Target, a START domain-containing protein from Gastropoda: MDFREIAEKTADILKGYLKDDSGWEVAKKTKDILIEYKPSKEFGGHLYRGTSEYSCPVEIVFQYVDPLPGDAPRLKWDKGIKKIEILKTISDDVRINRVCTDSACMGMISPRDFVDVILNKKTEDGMSTNVSIDYAECPVDKKYVRGWNHHCGLICMNIPDKPGHTKLVSLIQPDIKGMLPRALVDQAIPGSMTEFFANLRQCLKDDGKLQ

Starting antibody Fv: VH: EVKLHQSGAELVNPGASVKISCKAPGYISKKDIFEWVKQRPGHGLEWIGEIHLEEGETNYNEKFKDKATFTADTSSNTAYMQLSSLTSDDSAVYYCAKDYFRYWGQGTTVTVSS VL: DIELTQSPSSMYASLGERVTITCKASQDLLKLFNWFQQKPGKSPKTLIYHNTKLQDGVPSRFSGSGSGQDYSLIISSLEFEDMGIYYCLQYVLYPFTFGGGTKLELK

Folding the sequences together gives this model.
Amino acid sequence: MDFREIAEKTADILKGYLKDDSGWEVAKKTKDILIEYKPSKEFGGHLYRGTSEYSCPVEIVFQYVDPLPGDAPRLKWDKGIKKIEILKTISDDVRINRVCTDSACMGMISPRDFVDVILNKKTEDGMSTNVSIDYAECPVDKKYVRGWNHHCGLICMNIPDKPGHTKLVSLIQPDIKGMLPRALVDQAIPGSMTEFFANLRQCLKDDGKLQ
Amino acid sequence: EVKLHQSGAELVNPGASVKISCKAPGYISKKDIFEWVKQRPGHGLEWIGEIHLEEGETNYNEKFKDKATFTADTSSNTAYMQLSSLTSDDSAVYYCAKDYFRYWGQGTTVTVSS
Amino acid sequence: DIELTQSPSSMYASLGERVTITCKASQDLLKLFNWFQQKPGKSPKTLIYHNTKLQDGVPSRFSGSGSGQDYSLIISSLEFEDMGIYYCLQYVLYPFTFGGGTKLELK
């Protein structure tokens, strides 16, 4: 299995999604956060697009969203994630992660785990892609429902008129599996995305990173 | 109000089967899920289950899993419910609904003769 | 299974009166919740979906409110055509369940 090829394909697909503004409907909107959705091309669920702006340089925002364990900031603020494990390092920019989630929606959604190939691409902007794989070295753990992320990613973009500011775009297509009504899933994912952006903002503020 | 169109009333013998159809107009549904509901005289509403047209995924209320079978024809936007091994307890009005119960059919009365 | 308890089971009200019907759930519904009206011999008609959203063609005198386990249907000024039975429904967890109904009659 060529993990770089898989991850580069995901990056190309996300670039396509970033260019295509057609068909998006609003799932949730706050003062600072916009969550949109449309039918996924990958599976029977939705492609979600979350957008927010941070008064913080791209380099710092990327550091805070990179899904790393240990001393990295992601686990400090992302309250939906219980654990991040690096299962394999392929190169300095490609790895295989396992992400374990907490239960959600008052326990109605039990914990999930995802086994994803991660690619970090840093140019003028920052992109961290993820897509699930079948990975024999990490079999299903009965404590979790094994989910499946179709082509997903986090894109940190410079804003031409606002130096030192970042536009953060989240593109996700999670199949969280299990016997859950479609209505519950349709509400839960935008809710968790909204919390993602809000908790990141609070953490950047608490750490003195916002300008 | 927009309504789903159900097949007509059925009078059937005990032990027989009946198949009820439910057709949605093409303009009303953005969601691919049909719900089925039972109502007996003097009783409330009971959810029987649902069918997702895209992959034919079905979810049944455990109470009805051996009674009802769902199918669908995606090209005609029509869902079907077959009720088998009918008894007098199956005499009821059966409704379909769509888009998380926003749109309802007119109902199909099933009468199981004694 | 999630149980929905409607109150009252029946009531009398006068034209022009503000009417409140409640639905209490055995657990949080996360606003995945509808209100229906059913008149004798007719199919259910959705009034409110997703807790607070007014269905097309339903008069603005109907509104929904609540969260968690406690939800209400409000008729701001009762009209003659509002007589019938009102039901609540949750669609947050399988099996989906309905309330027992509230019969609304003219005083």
């Amino acid at each position: 299995m060529d993990f770089r090829e898989i991850a580069e394909k995901t990056a190309d697909i996300l670039k396509g999604y970033l260019k295509d503004d057609s068909g998006w409907e609003v799932a949730k909107k706050t003062k600072d956060i916009l969550i949109e959705y449309k039918p996924s091309k990958e599976f029977g669920g939705h492609l979600y697009r979350g957008t927010s702006e941070y008064s913080c340089p791209v380099e710092i925002v990327f550091q805070y969203v990179d899904p790393l364990p240990g001393d990295a900031p992601r686990l400090k603020w992302d309250k939906g994630i219980k654990k991040i494990e690096i299962l394999k390092t392929i190169s300095d920019d490609v790895r295989i992660n396992r992400v374990c989630t907490d239960s959600a929606c008052m326990g109605m959604i039990s914990p999930r785990d995802f086994v994803d190939v991660i690619l970090n691409k840093k140019t003028e902007d920052g992109m961290s892609t993820n897509v699930s794989i079948d990975y024999a070295e990490c079999p299903v753990d009965k404590k979790y429902v094994r989910g499946w992320n179709h082509h997903c990613g986090l894109i940190c973009m410079n804003i031409p008129d606002k130096p030192g500011h970042t536009k953060l775009v989240s593109l996700i297509q999670p199949d969280i599996k299990g016997m859950l009504p479609r209505a519950l899933v349709d509400q839960a994912i935008p809710g968790s995305m909204t919390e993602f952006f809000a908790n990141l903002r609070q953490c950047l503020k608490d750490d003195g990173k916002l300008q | 109000e927009v309504k789903l169109h159900q097949s007509g009333a059925e009078l059937v013998n005990p032990g027989a089967s009946v198949k009820i159809s439910c057709k949605a107009p093409g303009y009303i549904s953005k969601k691919d899920i049909f719900e089925w509901v039972k109502q007996r005289p003097g009783h409330g509403l009971e959810w029987i289950g649902e069918i997702h047209l895209e992959e034919g995924e079905t979810n049944y209320n455990e109470k009805f899993k051996d009674k009802a079978t769902f199918t669908a024809d995606t090209s005609s936007n029509t869902a079907y419910m077959q009720l088998s091994s009918l008894t007098s307890d199956d005499s009821a009005v059966y409704y379909c609904a769509k888009d998380y119960f926003r749109y309802w059919g007119q109902g199909t009365t099933v009468t199981v003769s004694s | 299974d999630i149980e929905l308890t409607q109150s009252p089971s029946s009531m009398y009200a006068s034209l022009g009166e503000r009417v409140t019907i409640t639905c209490k759930a055995s657990q949080d519904l996360l606003k995945l919740f509808n209100w229906f009206q059913q008149k004798p011999g007719k199919s259910p008609k959705t009034l409110i979906y997703h807790n607070t959203k007014l269905q097309d063609g339903v008069p603005s005198r109907f509104s929904g409110s609540g969260s968690g386990q406690d939800y209400s249907l409000i008729i701001s000024s009762l009209e003659f055509e509002d007589m019938g039975i009102y039901y609540c429904l949750q669609y947050v967890l399988y099996p989906f369940t309905f309330g027992g109904g509230t019969k609304l009659e003219l005083k």

The site involves a target helix carrying Arg182, Ala183, Leu184 and Gln187, beside hydrophobic loop segments at Met179–Pro181 and Cys105–Met108. Target Pro39–Gly45 lies nearby. Binder residues are marked heavy or light and numbered sequentially along each chain. All structures here are modeled, and every effect on binding is an estimate that no experiment has tested. Each mutant is compared with the baseline, the best design so far.

## Mutant 1

Q: What do heavy p.Lys30Arg and p.His52Gln do to affinity?

A: They leave predicted affinity about the same, so the baseline stays. Heavy position 30 makes no steady contact with either side chain. In CDR-H2, His52 hydrogen-bonds to target Arg182, whereas Gln only grazes it and Gly44. Light Asp28 gains contact with target Met106.

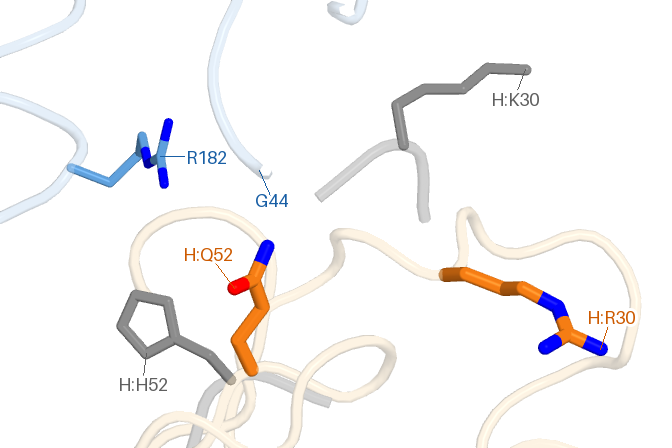
Heavy p.His52Gln and p.Lys30Arg, with old side chains gray, new ones orange, and target Gly44 and Arg182 blue. In every panel, a dashed line is a polar contact in that particular model; the text follows the consensus of the predictions, so the two can differ.

## Mutant 2

Q: Do heavy p.Lys31Val and p.Glu57Lys reduce the binder's hold?

A: No, the predicted hold becomes firmer, and both enter the baseline. Neither position, in CDR-H1 and CDR-H2 respectively, touches the target steadily before or after, so contacts do not explain the gain.

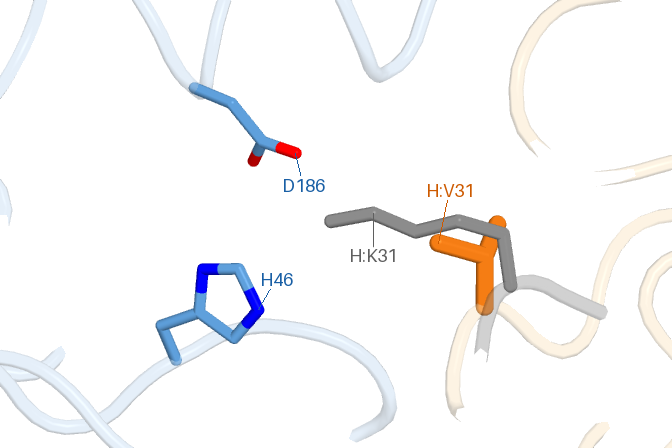
Heavy p.Lys31Val with target His46 and Asp186.

## Mutant 3

Q: What happens with heavy p.Glu55Tyr plus light p.Tyr91Arg and p.Tyr94Phe?

A: Predicted binding decreases. In CDR-L3, Tyr91 rests against target Ala183, which the charged Arg scarcely reaches. Light Leu32 and His50 also lose their contacts with target Gln187. Light Phe94 preserves the old packing, while heavy Tyr55 shifts a backbone hydrogen bond from target Gly44 to Phe43. Light Arg91 seems the likeliest cause, though it is not tested alone.

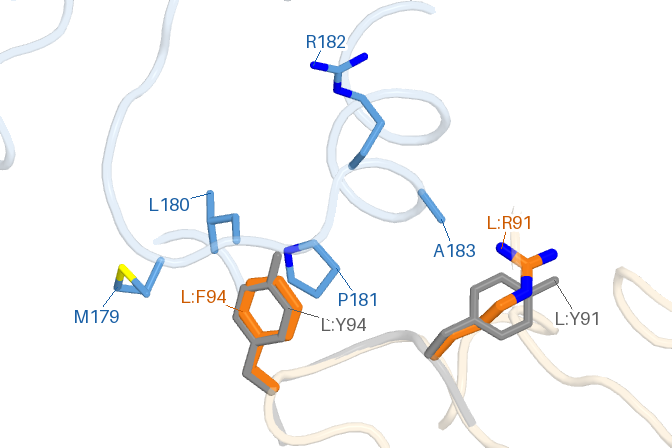
Light p.Tyr94Phe and p.Tyr91Arg with target Met179–Ala183.

## Mutant 4

Q: Any binding benefit from light p.Leu32Met and p.Tyr94Asn?

A: None. The pair is a large predicted liability, and the binder cannot be placed reliably. In the baseline, light Leu32 covers target Ala183, Leu184 and Gln187, and light Tyr94 covers target Met179–Pro181. Small, polar Asn is plausibly a poor substitute for a ring on that hydrophobic stretch.

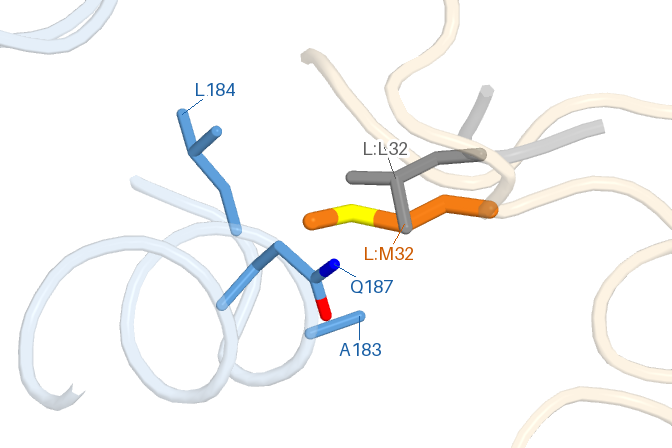
Light p.Leu32Met with target Ala183, Leu184 and Gln187.

## Mutant 5

Q: In which direction does binding move with light p.Leu32Met and p.Val92Met?

A: Downward: modeled binding deteriorates. Light Met32 still meets the target helix, and light Met92 still meets target Met108. However, the hydrogen bonds to target Gln187 from light His50 and the light Leu30 backbone disappear. The longer side chains may disturb the fit those bonds need.

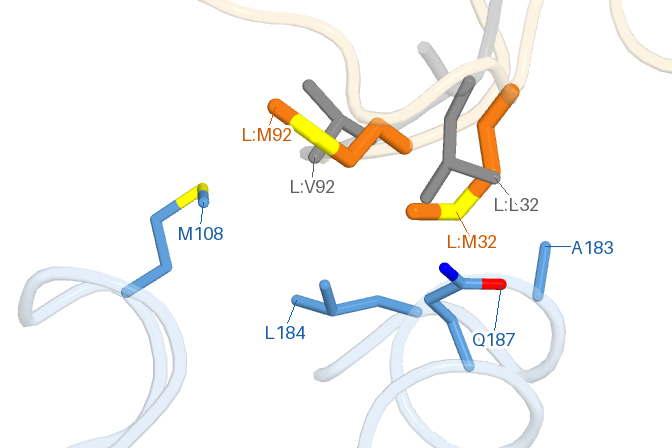
Light p.Leu32Met and p.Val92Met with target Met108, Ala183, Leu184 and Gln187.

## Mutant 6

Q: How do heavy p.Lys30Arg, p.His52Gln and p.Tyr100Asn change engagement?

A: They strengthen predicted engagement, and all three join the baseline. Heavy Arg30 hydrogen-bonds to the target Ser40 backbone, where Lys only brushed target Glu25. Heavy Gln52 keeps the bond to target Arg182 and adds one to the Gly44 backbone, while heavy Val31 settles against target Gly45. In CDR-H3, Asn100 gives up Tyr's packing on target Arg182 and Ala183 and its bond to Asp186.

The first two mutations are neutral in mutant 1, so the difference may lie in heavy Asn100, the changed baseline, or their interplay.

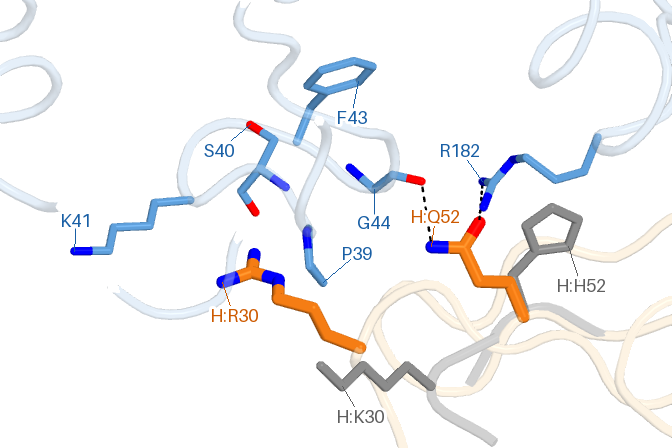
Heavy p.Lys30Arg and p.His52Gln with target Ser40, Gly44 and Arg182, the old binder overlaid on the new pose.

## Mutant 7

Q: What do heavy p.Ile33Thr and light p.Tyr94Ser do to affinity?

A: They reduce predicted affinity. Heavy Thr33 retains little of Ile's contact with target Arg182, and light Ser94 only skims target Pro181 instead of covering Met179–Pro181. Heavy Val31 gains target Arg182, but light Leu30 loses target Cys105. Both replacements are smaller and polar, so lost packing is a likely explanation.

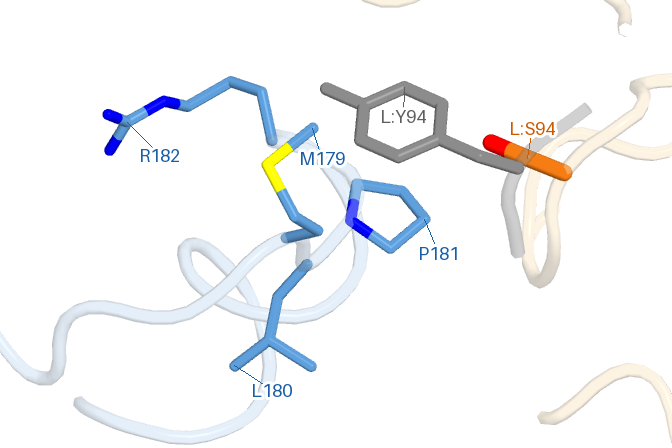
Light p.Tyr94Ser with target Met179–Arg182.

## Mutant 8

Q: Do heavy p.Glu55Tyr and light p.Asn51Ala loosen the hold?

A: No, the modeled hold becomes firmer, and both are carried forward. Heavy Glu55 touches target Gly44 and bonds to its backbone. Tyr lies against both Phe43 and Gly44 and bonds to the Phe43 backbone. Light position 51, in CDR-L2, has no steady contact either way. The ring's broader packing is the plausible source of the gain, although the mutations are not separated.

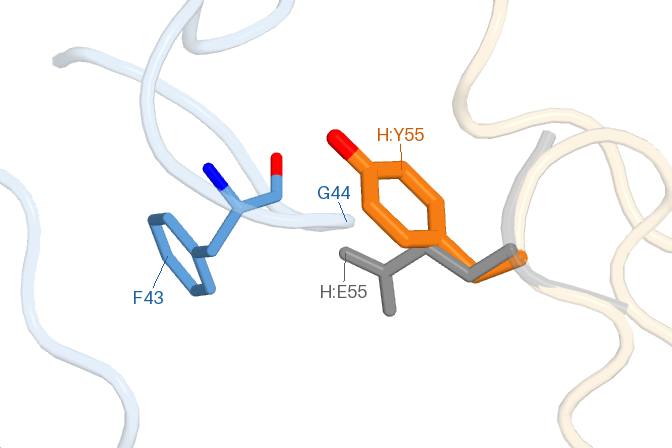
Heavy p.Glu55Tyr with target Phe43 and Gly44.

## Mutant 9

Q: What happens with heavy p.Arg30Thr plus light p.Leu30Ile and p.Leu32Phe?

A: Predicted binding decreases sharply. Heavy Thr30 loses target Pro39 and Ser40. In CDR-L1, Ile30 loses Leu's snug fit on target Cys105 and Met108 and its backbone bond to Gln187, though light Phe32 keeps its helix contacts. Heavy Val31 and Gln52 also lose their bonds to target Arg182, so both chains suffer.

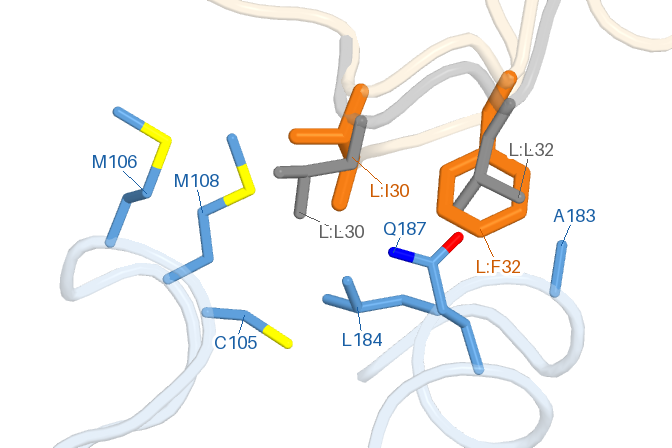
Light p.Leu30Ile and p.Leu32Phe with target Cys105, Met108, Leu184 and Gln187.

## Mutant 10

Q: Any benefit from heavy p.Ser29Asn and light p.Leu93Pro?

A: None. They are a major predicted liability. Heavy position 29 just grazes target Pro39 either way. Light Leu93 sits against target Met108, whereas Pro only brushes Pro181 and may also distort CDR-L3. Heavy Tyr55 loses its bond to target Phe43, and light Asp28 leaves target Met106.

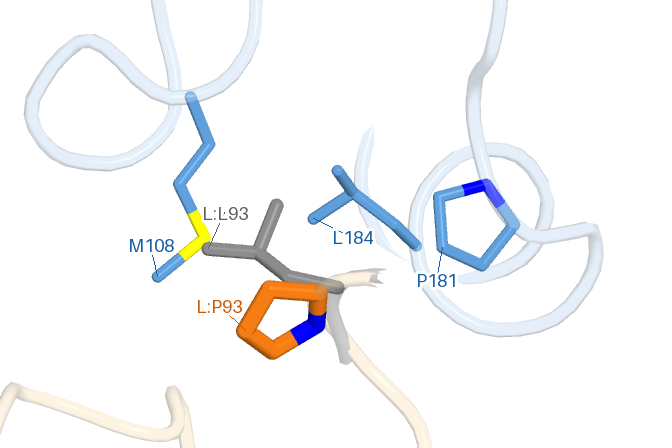
Light p.Leu93Pro with target Met108, Pro181 and Leu184.

## Mutant 11

Q: Which way does binding move with light p.Leu32Phe, p.Val92Leu and p.Phe96Val?

A: Steeply downward in the prediction, with no dependable bound arrangement. The original residues meet the target helix, Met108 and Pro181, respectively. All three replacements remain hydrophobic, which suggests that size and shape matter too.

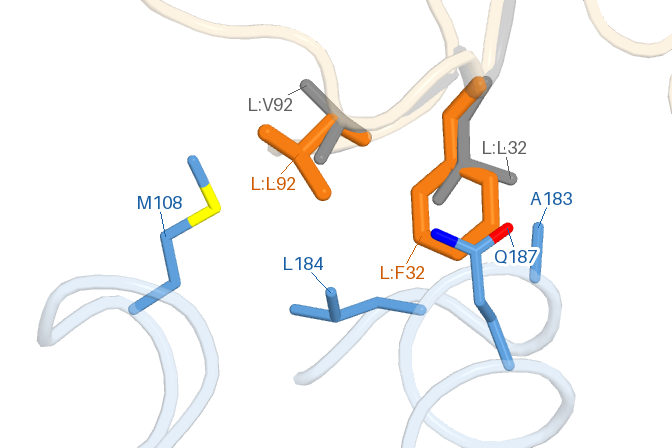
Light p.Leu32Phe and p.Val92Leu overlaid on the baseline pose, with target Met108, Ala183, Leu184 and Gln187.

## Mutant 12

Q: How do light p.Val92Tyr and p.Leu93Asn change engagement?

A: They greatly weaken modeled engagement. Both positions lose target Met108, and the binder sits differently. Light Tyr92 hydrogen-bonds to target Arg182, Ala183 and Asp186, while light Asn93 hardly reaches the target. The new bonds apparently cannot replace the original hydrophobic fit.

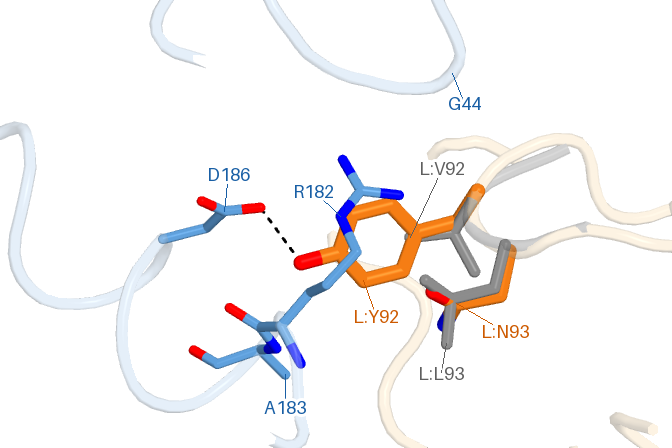
Light p.Val92Tyr and p.Leu93Asn with target Arg182, Ala183 and Asp186, the old binder overlaid on the new pose.

## Mutant 13

Q: What do heavy p.Tyr55Asp and light p.Tyr94Val do to affinity?

A: They greatly reduce predicted affinity. Heavy Asp55 loses target Phe43 and Gly44, and light Val94 only skims target Met179 and Pro181. Heavy Val31 also loses target Pro39, Gly45 and Arg182. Removing two rings probably leaves both surfaces poorly covered.

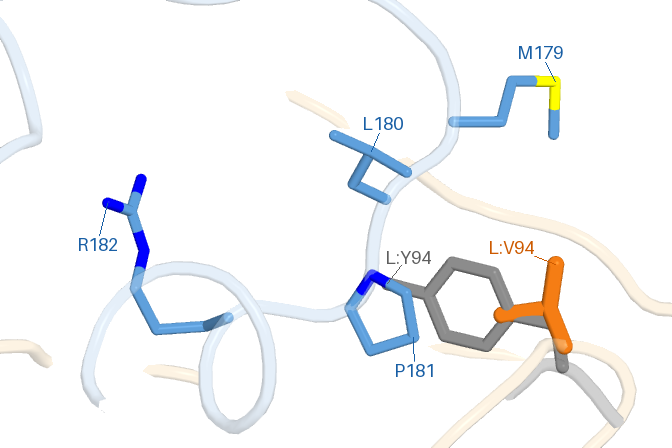
Light p.Tyr94Val with target Met179–Arg182.

## Mutant 14

Q: Does heavy p.Ser29Tyr with light p.Asp28Ala and p.Leu93Tyr reduce the hold?

A: Yes, the predicted hold is much reduced, and no trustworthy pose emerges. In the baseline, light Asp28 and Leu93 meet target Met106 and Met108 respectively, while heavy Ser29 grazes target Pro39. Light Tyr93 may be too bulky, but there are no reliable new contacts to confirm this.

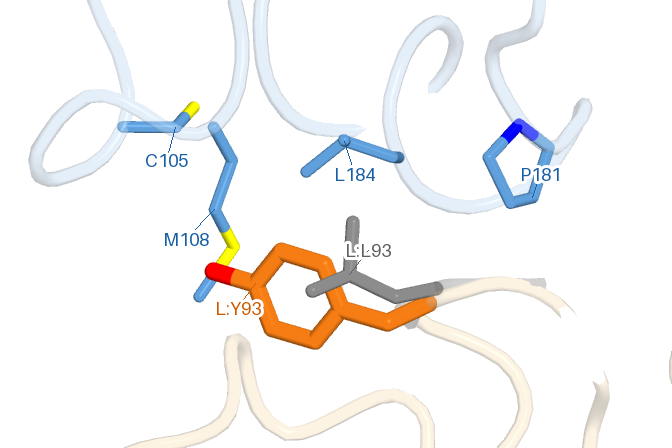
Light p.Leu93Tyr overlaid on the baseline pose, with target Cys105, Met108, Pro181 and Leu184.

## Mutant 15

Q: What happens with light p.Leu30Phe, p.Val92Lys and p.Tyr94Val?

A: Expected binding falls steeply, and the binder's placement becomes uncertain. Light Leu30 and Val92 ordinarily share target Met108, where added bulk and charge may fit badly. The ring covering target Met179–Pro181 goes too, so any of the three could contribute.

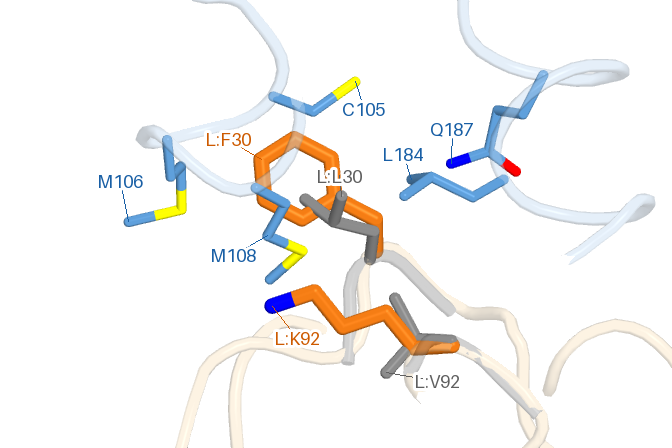
Light p.Leu30Phe and p.Val92Lys overlaid on the baseline pose, with target Cys105, Met108 and Gln187.

## Mutant 16

Q: Any benefit from light p.Leu29Val and p.Tyr94Phe?

A: No appreciable benefit or harm is predicted, and the baseline stays. Light position 29 has no steady contact either way, and light Phe94 covers target Met179–Pro181 as Tyr does. The ring appears to matter more than its hydroxyl, which adds to the suspicion of light Arg91 in mutant 3.

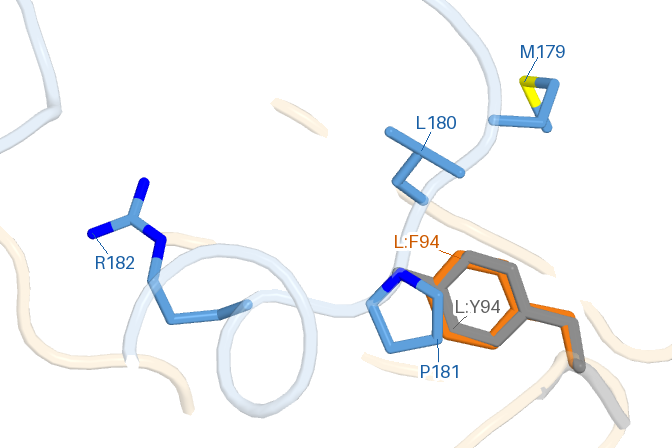
Light p.Tyr94Phe with target Met179–Arg182.

## Mutant 17

Q: Which way does binding move with heavy p.Arg30Lys and p.Asn59Val plus light p.Tyr94Phe?

A: Predicted binding shows no clear change, so none is kept. Heavy Lys30 loses Arg's bond to target Ser40, and heavy Gln52 loses its bond to target Arg182. Heavy Val59 rests against target Met179, which Asn only brushes, perhaps offsetting those losses. Light Phe94 again preserves the packing.

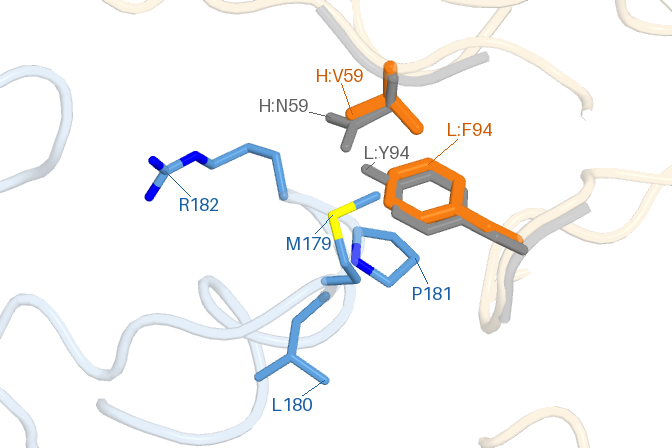
Light p.Tyr94Phe and heavy p.Asn59Val with target Met179–Arg182.

## What this target wants

The best design overall is mutant 8: VH: EVKLHQSGAELVNPGASVKISCKAPGYISRVDIFEWVKQRPGHGLEWIGEIQLEYGKTNYNEKFKDKATFTADTSSNTAYMQLSSLTSDDSAVYYCAKDNFRYWGQGTTVTVSS VL: DIELTQSPSSMYASLGERVTITCKASQDLLKLFNWFQQKPGKSPKTLIYHATKLQDGVPSRFSGSGSGQDYSLIISSLEFEDMGIYYCLQYVLYPFTFGGGTKLELK

It carries heavy p.Lys30Arg, p.Lys31Val, p.His52Gln, p.Glu55Tyr, p.Glu57Lys and p.Tyr100Asn, plus light p.Asn51Ala. Its predicted binding is far better than the starting design's, and its interface is modeled with confidence.

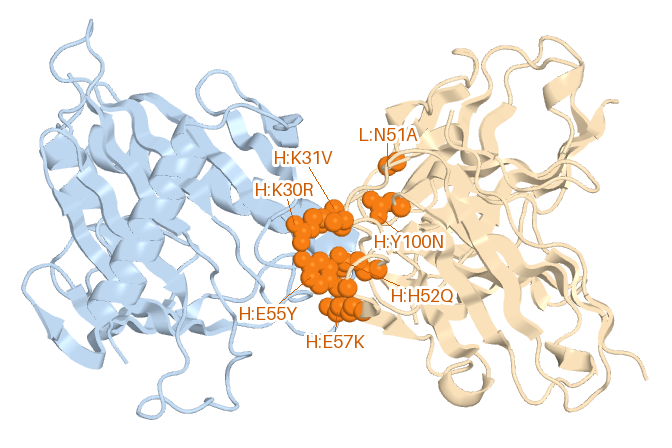
The final complex, with the target pale blue, the binder pale orange and side chains changed from the start as orange spheres.

On the light chain, the predictions favor keeping the original contacts. Aliphatic Leu30, Val92 and Leu93 gather around target Met108, while light Leu32 and Tyr91 cover the helix. Light position 94 suits a ring, Tyr or Phe, against target Met179–Pro181, with light Phe96 alongside. Light His50 and the Leu30 backbone supply hydrogen bonds to target Gln187.

On the heavy chain, they favor a combination that reaches the target's loop backbone: heavy Arg30, Gln52 and Tyr55 bond to target Ser40, Gly44 and Phe43 respectively. Heavy Val31 and Ile33 add nonpolar packing, and both join heavy Gln52 around target Arg182. The gains come from grouped mutations, so individual credit is uncertain, and heavy Lys30 is tolerated in one combination.

The predictions disfavor combinations that shrink light position 94, put positive charge at light 91 or 92, or change the size, shape or polarity of the aliphatic side chains facing target Met108 and the helix.